Student: The target is an AbrB family transcriptional regulator from Eubacteriales: MELHGGETIIFNLGDKKVKWRLSKIDTKLVKIFDENGAYKQMPYDNFMELLEKGHAEVLKNDGEDYID

The starting design is a 91-residue minibinder: SLNMKKLKNYEEAKAFAEKFAEEHAEDIRAGNGHLQASFTSEDGNYVMDIDILLFPEKDGSYLVMIFITINYKDGRDEPLPVYSFDYRLKN

The predicted pose of the binder on its target:
């Protein structure tokens, strides 16, 4: 799996989904912006667990900046 | 207003996060999804954000992820320990 920064990450919070924007990732740390644009960090292993369980999803069109 | 201690290890961060989650247990059980609080340091130099994410599990429990992020107001990024925890909330 290749994550480079700029991807949109969906966290599935029950019947609510939030979109966070990946800034940077390595094998130790995930740097990410939450749905309000606030900077957050989490350990890499915790993030990967969320992906494995389906609690987090990576949007397949990473880096997509739309002009309407 | 209290001085916010730097979280120096996993056990300190976990204890702080568990206390925070206990104080907000009703909101967590109500399934708000993303609970957030912010605390400005006494000297005003940084803000500590506490975020709680609730992920429903198949067995009816919740995986609760709590993380603490430090944001310096003077714009300097400083590599401080930041922690993210998983924690099971039953019933």
């Amino acid at each position: 799996m290749e994550l480079h920064g700029g991807e949109t990450i969906i966290f599935n919070l029950g019947d609510k989904k939030v979109k966070w924007r990946l800034s940077k990732i390595d094998t130790k740390l995930v740097k990410i912006f939450d749905e309000n644009g606030a900077y957050k960090q989490m350990p890499y292993d915790n993030f990967m667990e969320l992906l494995e369980k389906g609690h987090a999803e990576v949007l397949k069109n990473d880096g997509e900046d739309y002009i309407d | 207003s209290l001085n916010m201690k730097k979280l120096k290890n996993y056990e300190e961060a976990k204890a702080f996060a568990e206390k925070f989650a206990e104080e907000h247990a009703e909101d967590i059980r109500a399934g708000n999804g993303h609970l957030q609080a912010s605390f400005t340091s006494e000297d005003g130099n940084y803000v500590m954000d506490i975020d709680i994410l609730l992920f429903p599990e198949k067995d009816g429990s919740y995986l609760v992820m709590i993380f603490i992020t430090i944001n310096y107001k003077d714009g300097r990024d400083e590599p401080l320990p930041v922690y993210s925890f998983d924690y099971r909330l039953k019933n």

How does it sit?

Tutor: It lays a sheet against the target. Binder Leu53, Phe55, Met65 and Phe67 cover a hydrophobic patch including target Phe11, Leu13, Trp20 and Leu50, with charged residues around the rim. All structures and outcomes here are computed predictions, not measurements.

Student: Hypothetically, would L53V+F55Y make binding worse or better?

Tutor: Worse, by prediction. Binder Val53 no longer reaches target Trp20. Tyr55 hydrogen-bonds to the backbone of target Asn12 but gives up Phe11 and Leu13, and the pose shifts. Both mutations thin the hydrophobic cover, which probably explains the loss. The start remains the parent, the design we build on until something beats it.

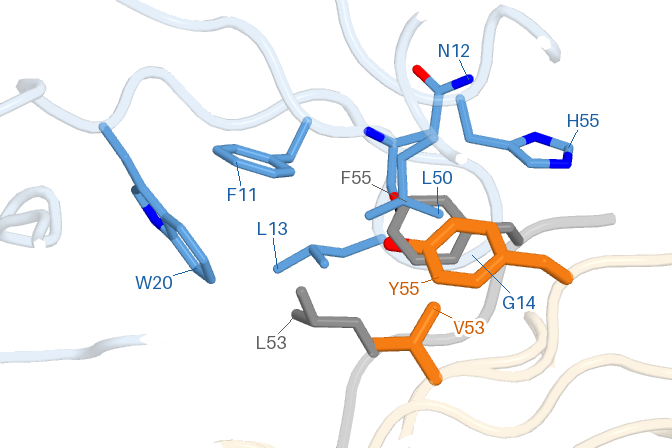
L53V+F55Y near target Phe11, Leu13 and Trp20, with old side chains gray, new ones orange and target residues blue. Only one of the repeated predictions is pictured each time, with dashes for its possible hydrogen bonds; a bond that most other predictions lack is treated as absent in the text.

Student: Does H34N+F55H+R88D compromise binding relative to the parent?

Tutor: Yes, severely: no reliable complex is predicted. The binder loses His34, which bonds to target Glu35, Arg88, near target Lys53, and Phe55. A polar histidine may suit the hydrophobic patch poorly, but no mutation is isolated.

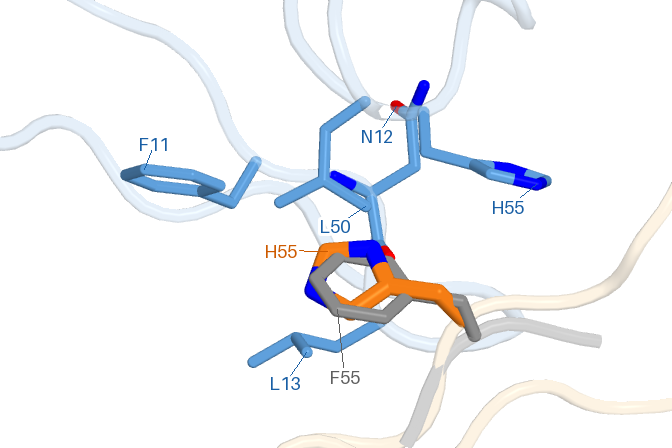
F55H beside target Phe11, Leu13, Leu50 and His55.

Student: Does I28P+M65Y sacrifice binding strength?

Tutor: No, predicted strength is preserved. Binder Tyr65 keeps methionine's contacts with target Asn46 and Leu50 and adds a hydrogen bond to Glu49. Binder position 28 makes no lasting contact either way. With no clear gain, the parent stays.

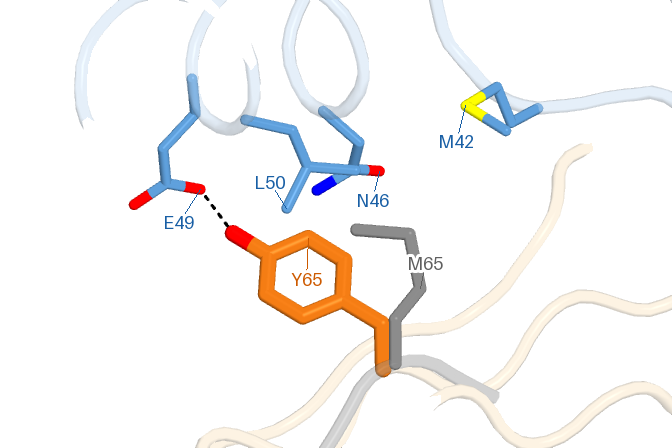
M65Y beside target Asn46, Glu49 and Leu50.

Student: Would L54V+M65F+T69N be considered affinity-maturing?

Tutor: Yes, modelled affinity improves, making this the new parent. Binder Phe65 rests against target Asn46 and Leu50, perhaps more rigidly than methionine. Asn69 hydrogen-bonds to the backbone of target Gln41, which threonine only grazes, while binder position 54 stays marginal. The credit can't be divided.

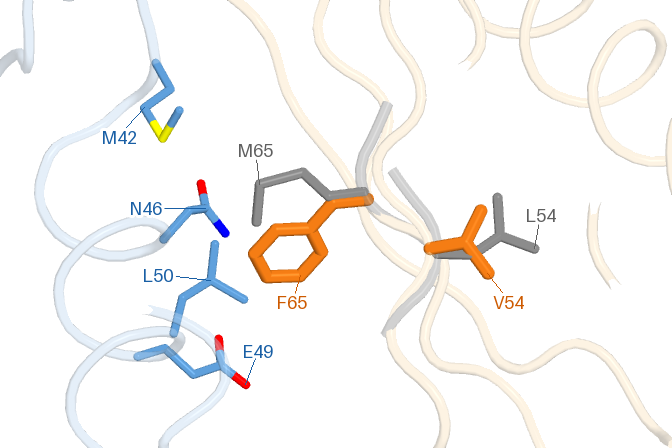
L54V+M65F with target Met42, Asn46 and Leu50.

Student: Would the F55K+F65D variant bind more weakly than the parent, or more strongly?

Tutor: Far more weakly, most likely, as no dependable pose is predicted. Two binder rings that share target Leu50 become charged, and burying charges against a nonpolar surface is probably too costly.

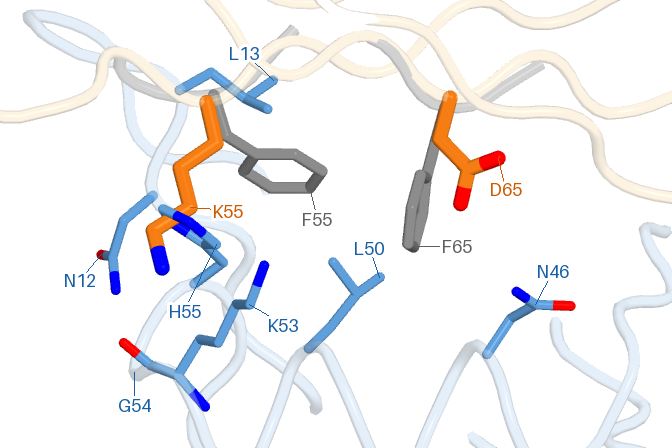
F55K+F65D laid onto the earlier pose, near target Leu13, Asn46 and Leu50.

Student: Would L53R+E57D+V82A make binding worse or better?

Tutor: Neither, in the prediction. Binder Arg53 still lies against target Leu13 and Trp20, losing Phe11 but forming salt bridges with Asp34 and Glu35. Asp57 pairs with target Lys53, and the Ala82 backbone bonds to target Gln41. However, the pose moves, binder His34 loses contacts, and Arg53 approaches positive target Lys40, so gains and costs may cancel.

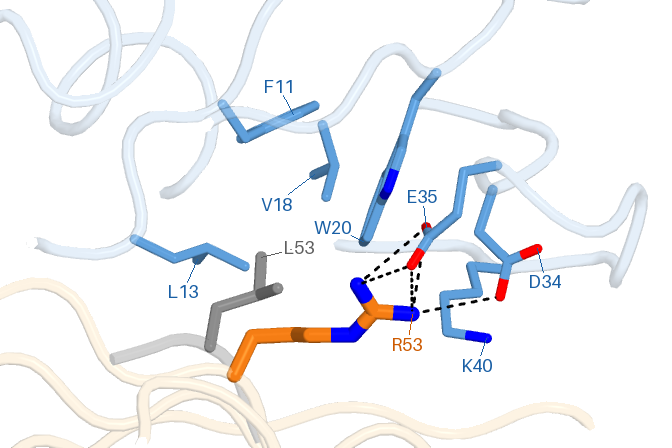
L53R among target Trp20, Asp34, Glu35 and Lys40.

Student: Does F55L+L63I compromise binding?

Tutor: No, it is predicted to match the parent, which stays. Binder Leu55 keeps only target His55 of the ring's partners, and position 63 remains peripheral. New hydrogen bonds, from binder Gln36 to target Lys40 and between the binder Val54 and target Gly14 backbones, may compensate.

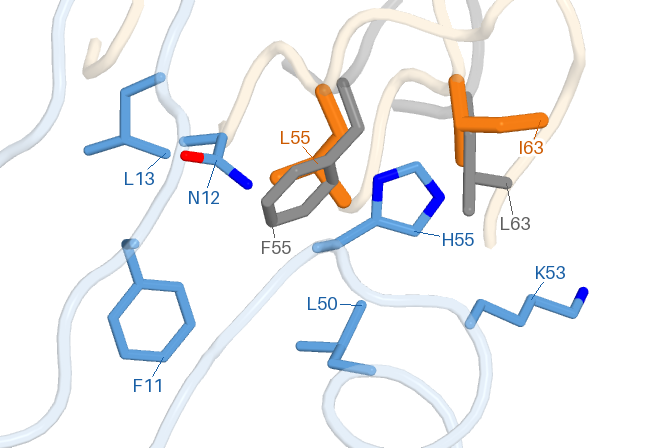
F55L+L63I near target Leu13, Leu50 and His55.

Student: Does H34E+D51L sacrifice binding strength?

Tutor: No, computed strength improves, and both mutations carry forward. Binder Glu34 trades histidine's contacts with target Trp20, Asp34 and Glu35 for a salt bridge with Lys16. Leu51 gives up a salt bridge with target Lys40, but covers Trp20 and removes a negative charge near target Asp34. Plausibly, each side chain now suits its neighbours better.

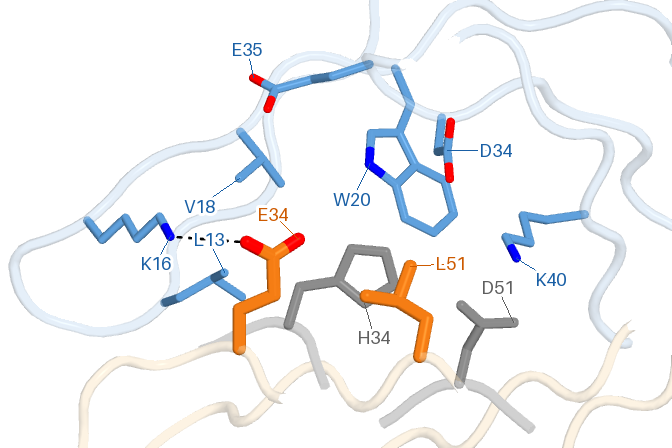
H34E+D51L near target Lys16, Trp20, Asp34 and Lys40.

Student: Would V54L+N69T mature affinity?

Tutor: No, it erodes predicted affinity. Binder Thr69 bonds to target Gln41, replacing asparagine's bonds to Lys40 and the Tyr39 backbone. Leu54 gains a backbone bond to target Gly14, but the binder shifts, parting its Glu34 from target Lys16 and its Leu51 from target Trp20. Those losses may outweigh the new bonds.

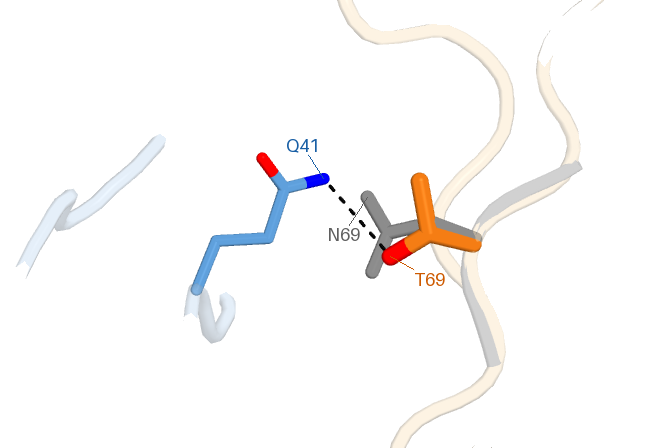
N69T beside target Gln41, with the old binder laid onto the new pose.

Student: Would G33I+F55L bind more weakly or more strongly?

Tutor: Much more weakly, we'd expect, with no convincing complex. Binder Gly33 sits just beside target Leu13, so isoleucine may crowd it or strain the loop, while Leu55 offers less surface than phenylalanine. Either could contribute.

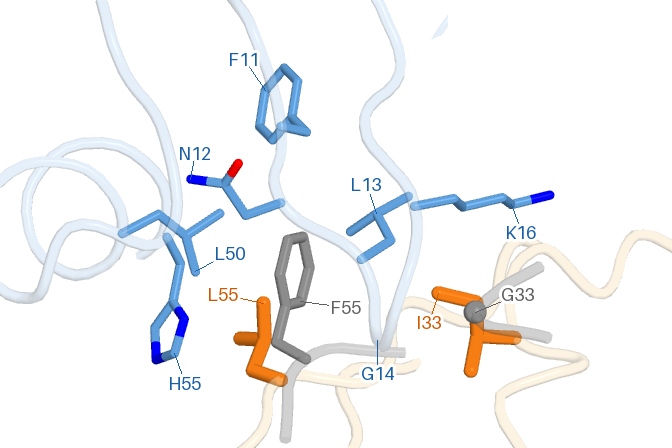
G33I+F55L near target Phe11, Leu13 and Lys16.

Student: Hypothetically, is V54L+F65Y+I66V worse or better?

Tutor: Worse, as modelled. Binder Tyr65 bonds to target Glu49 but loses Met42, Leu54 makes a backbone bond to target Gly14, and Val66 stays off the interface. Again the pose shifts, and binder Glu34 and Leu51 leave target Lys16 and Trp20. Since Tyr65 is tolerated in an earlier trial, its hydroxyl isn't clearly responsible.

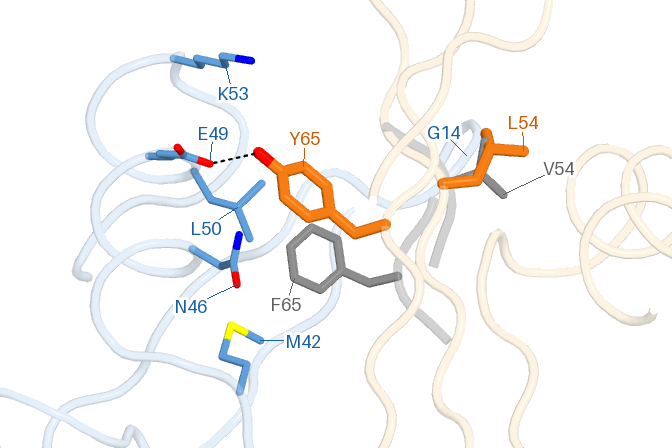
V54L+F65Y with target Gly14, Met42, Glu49 and Leu50.

Student: Does F55N+E57Q compromise binding?

Tutor: Yes, badly, and the prediction settles on no trustworthy pose. Binder Asn55 is small and polar where a ring covers target Phe11, Leu13 and Leu50, and neutral Gln57 cannot keep the salt bridge to target Lys53. Both plausibly hurt.

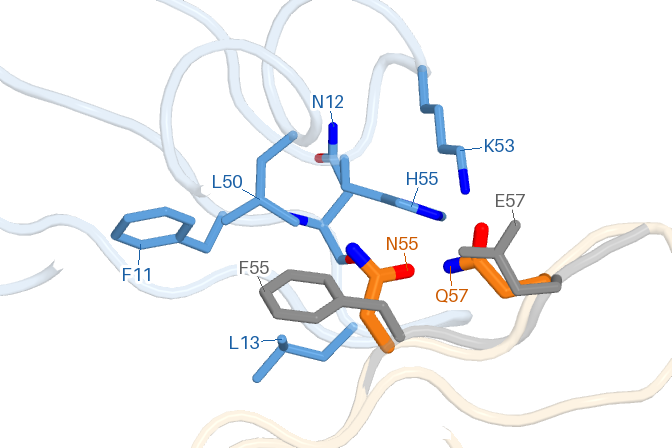
F55N+E57Q laid onto the earlier pose, near target Leu50, Lys53 and His55.

Student: Does E57K+D86E sacrifice strength?

Tutor: Yes, a great deal of predicted strength. Binder Lys57 loses glutamate's salt bridge to target Lys53 and hydrogen bond to His55, and the pose slips. Binder position 86 has little contact before or after, so the charge reversal is the likelier cause.

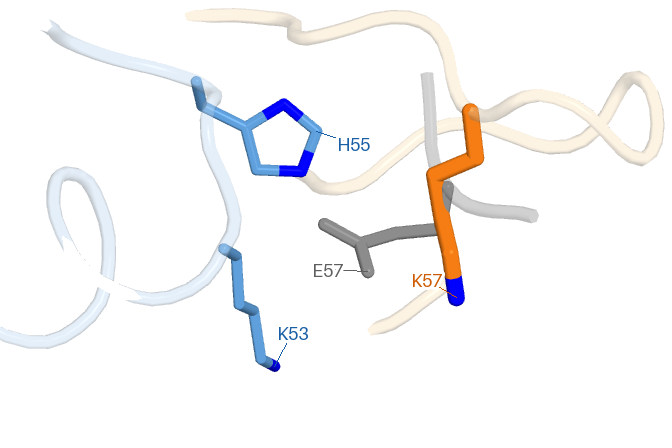
E57K beside target Lys53 and His55.

Student: Would F55L+D86T count as affinity-maturing?

Tutor: No, expected affinity falls sharply. Binder Leu55 keeps target Leu13, Leu50 and His55 but loses Phe11 and Asn12, while Thr86, like aspartate, only brushes target Asn46. The binder shifts, and its Glu34 and Leu51 lose their earlier partners. Leu55 is tolerated in a previous parent, so its effect seems to depend on context.

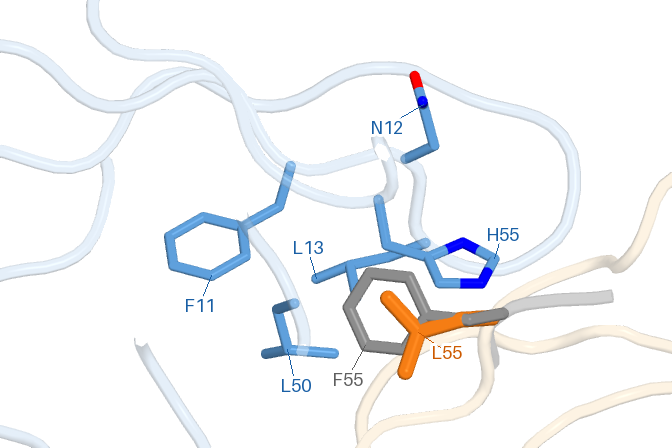
F55L among target Phe11, Leu13, Leu50 and His55.

Student: Would V54L+D77Q bind more weakly or more strongly?

Tutor: Far more strongly, by prediction, and it becomes the parent. Direct contacts don't explain it: binder position 54 still only grazes target Leu13, and 77 has no steady partner. Elsewhere, backbone hydrogen bonds form from binder Gly31 to target Asp15 and Lys16, and from binder Gly33 to target Leu13. That suggests an indirect effect, though V54L also appears in two losing variants and can't take the credit alone.

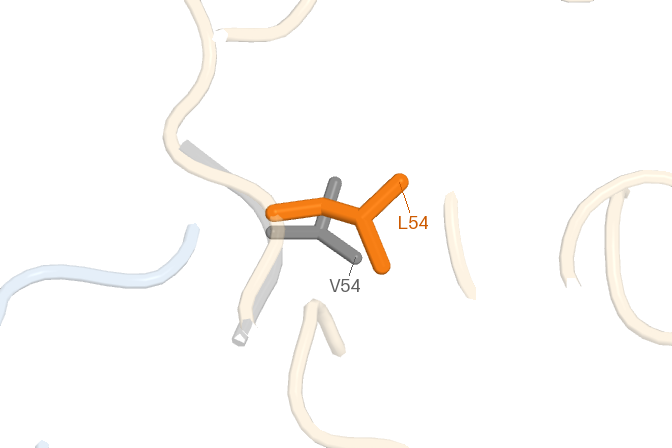
V54L, with no target residue close enough to draw.

Student: Would L54E+F67P make binding worse or better?

Tutor: Far worse, as computed. Binder Phe67 covers target Trp20, Lys40 and Met42, whereas proline hardly reaches that surface and, lacking a backbone NH, may disrupt the strand. Binder Glu54 remains marginal, and the backbone bonds from binder Gly31 and Gly33 vanish.

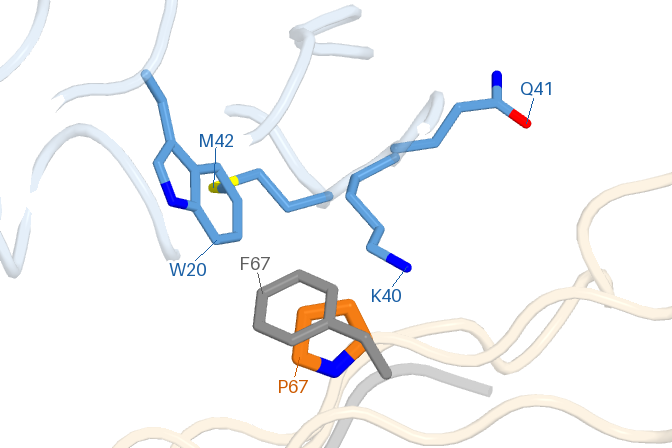
F67P beside target Trp20, Lys40 and Met42.

Student: Which design is best overall?

Tutor: The start plus H34E+D51L+M65F+T69N+D77Q, with position 54 back to leucine. It is predicted to bind far better than the start, with a confidently modelled interface: SLNMKKLKNYEEAKAFAEKFAEEHAEDIRAGNGELQASFTSEDGNYVMDILILLFPEKDGSYLVFIFININYKDGRQEPLPVYSFDYRLKN

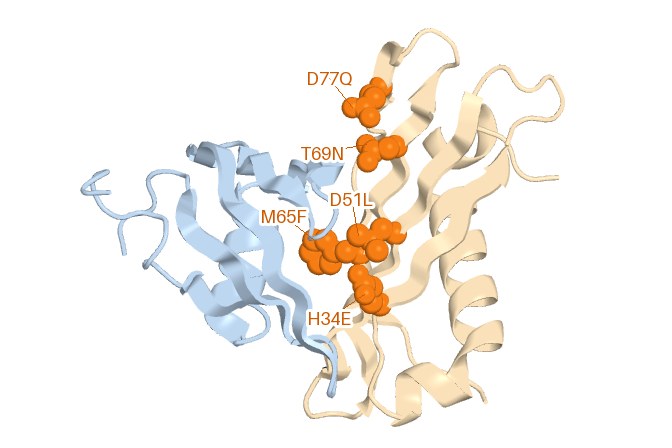
The final complex, target pale blue and binder pale orange, with side chains that differ from the start as orange spheres.

Student: So what does this target want?

Tutor: The predictions favor a hydrophobic centre on the binder: Leu51 and Leu53 over target Trp20, Phe55 against target Phe11, Leu13 and Leu50, Phe65 on target Leu50, and Phe67 across target Trp20 and Met42. Around it, they favor acidic side chains at binder 34 and 57, facing target Lys16 and Lys53, and hydrogen bonds to the target backbone from binder Asn69, Gly31 and Gly33.

They disfavor variants with polar or charged residues at binder 55, aspartate at 65, lysine at 57, bulk at 33 or proline at 67. Because every trial combines mutations, each preference remains an inference.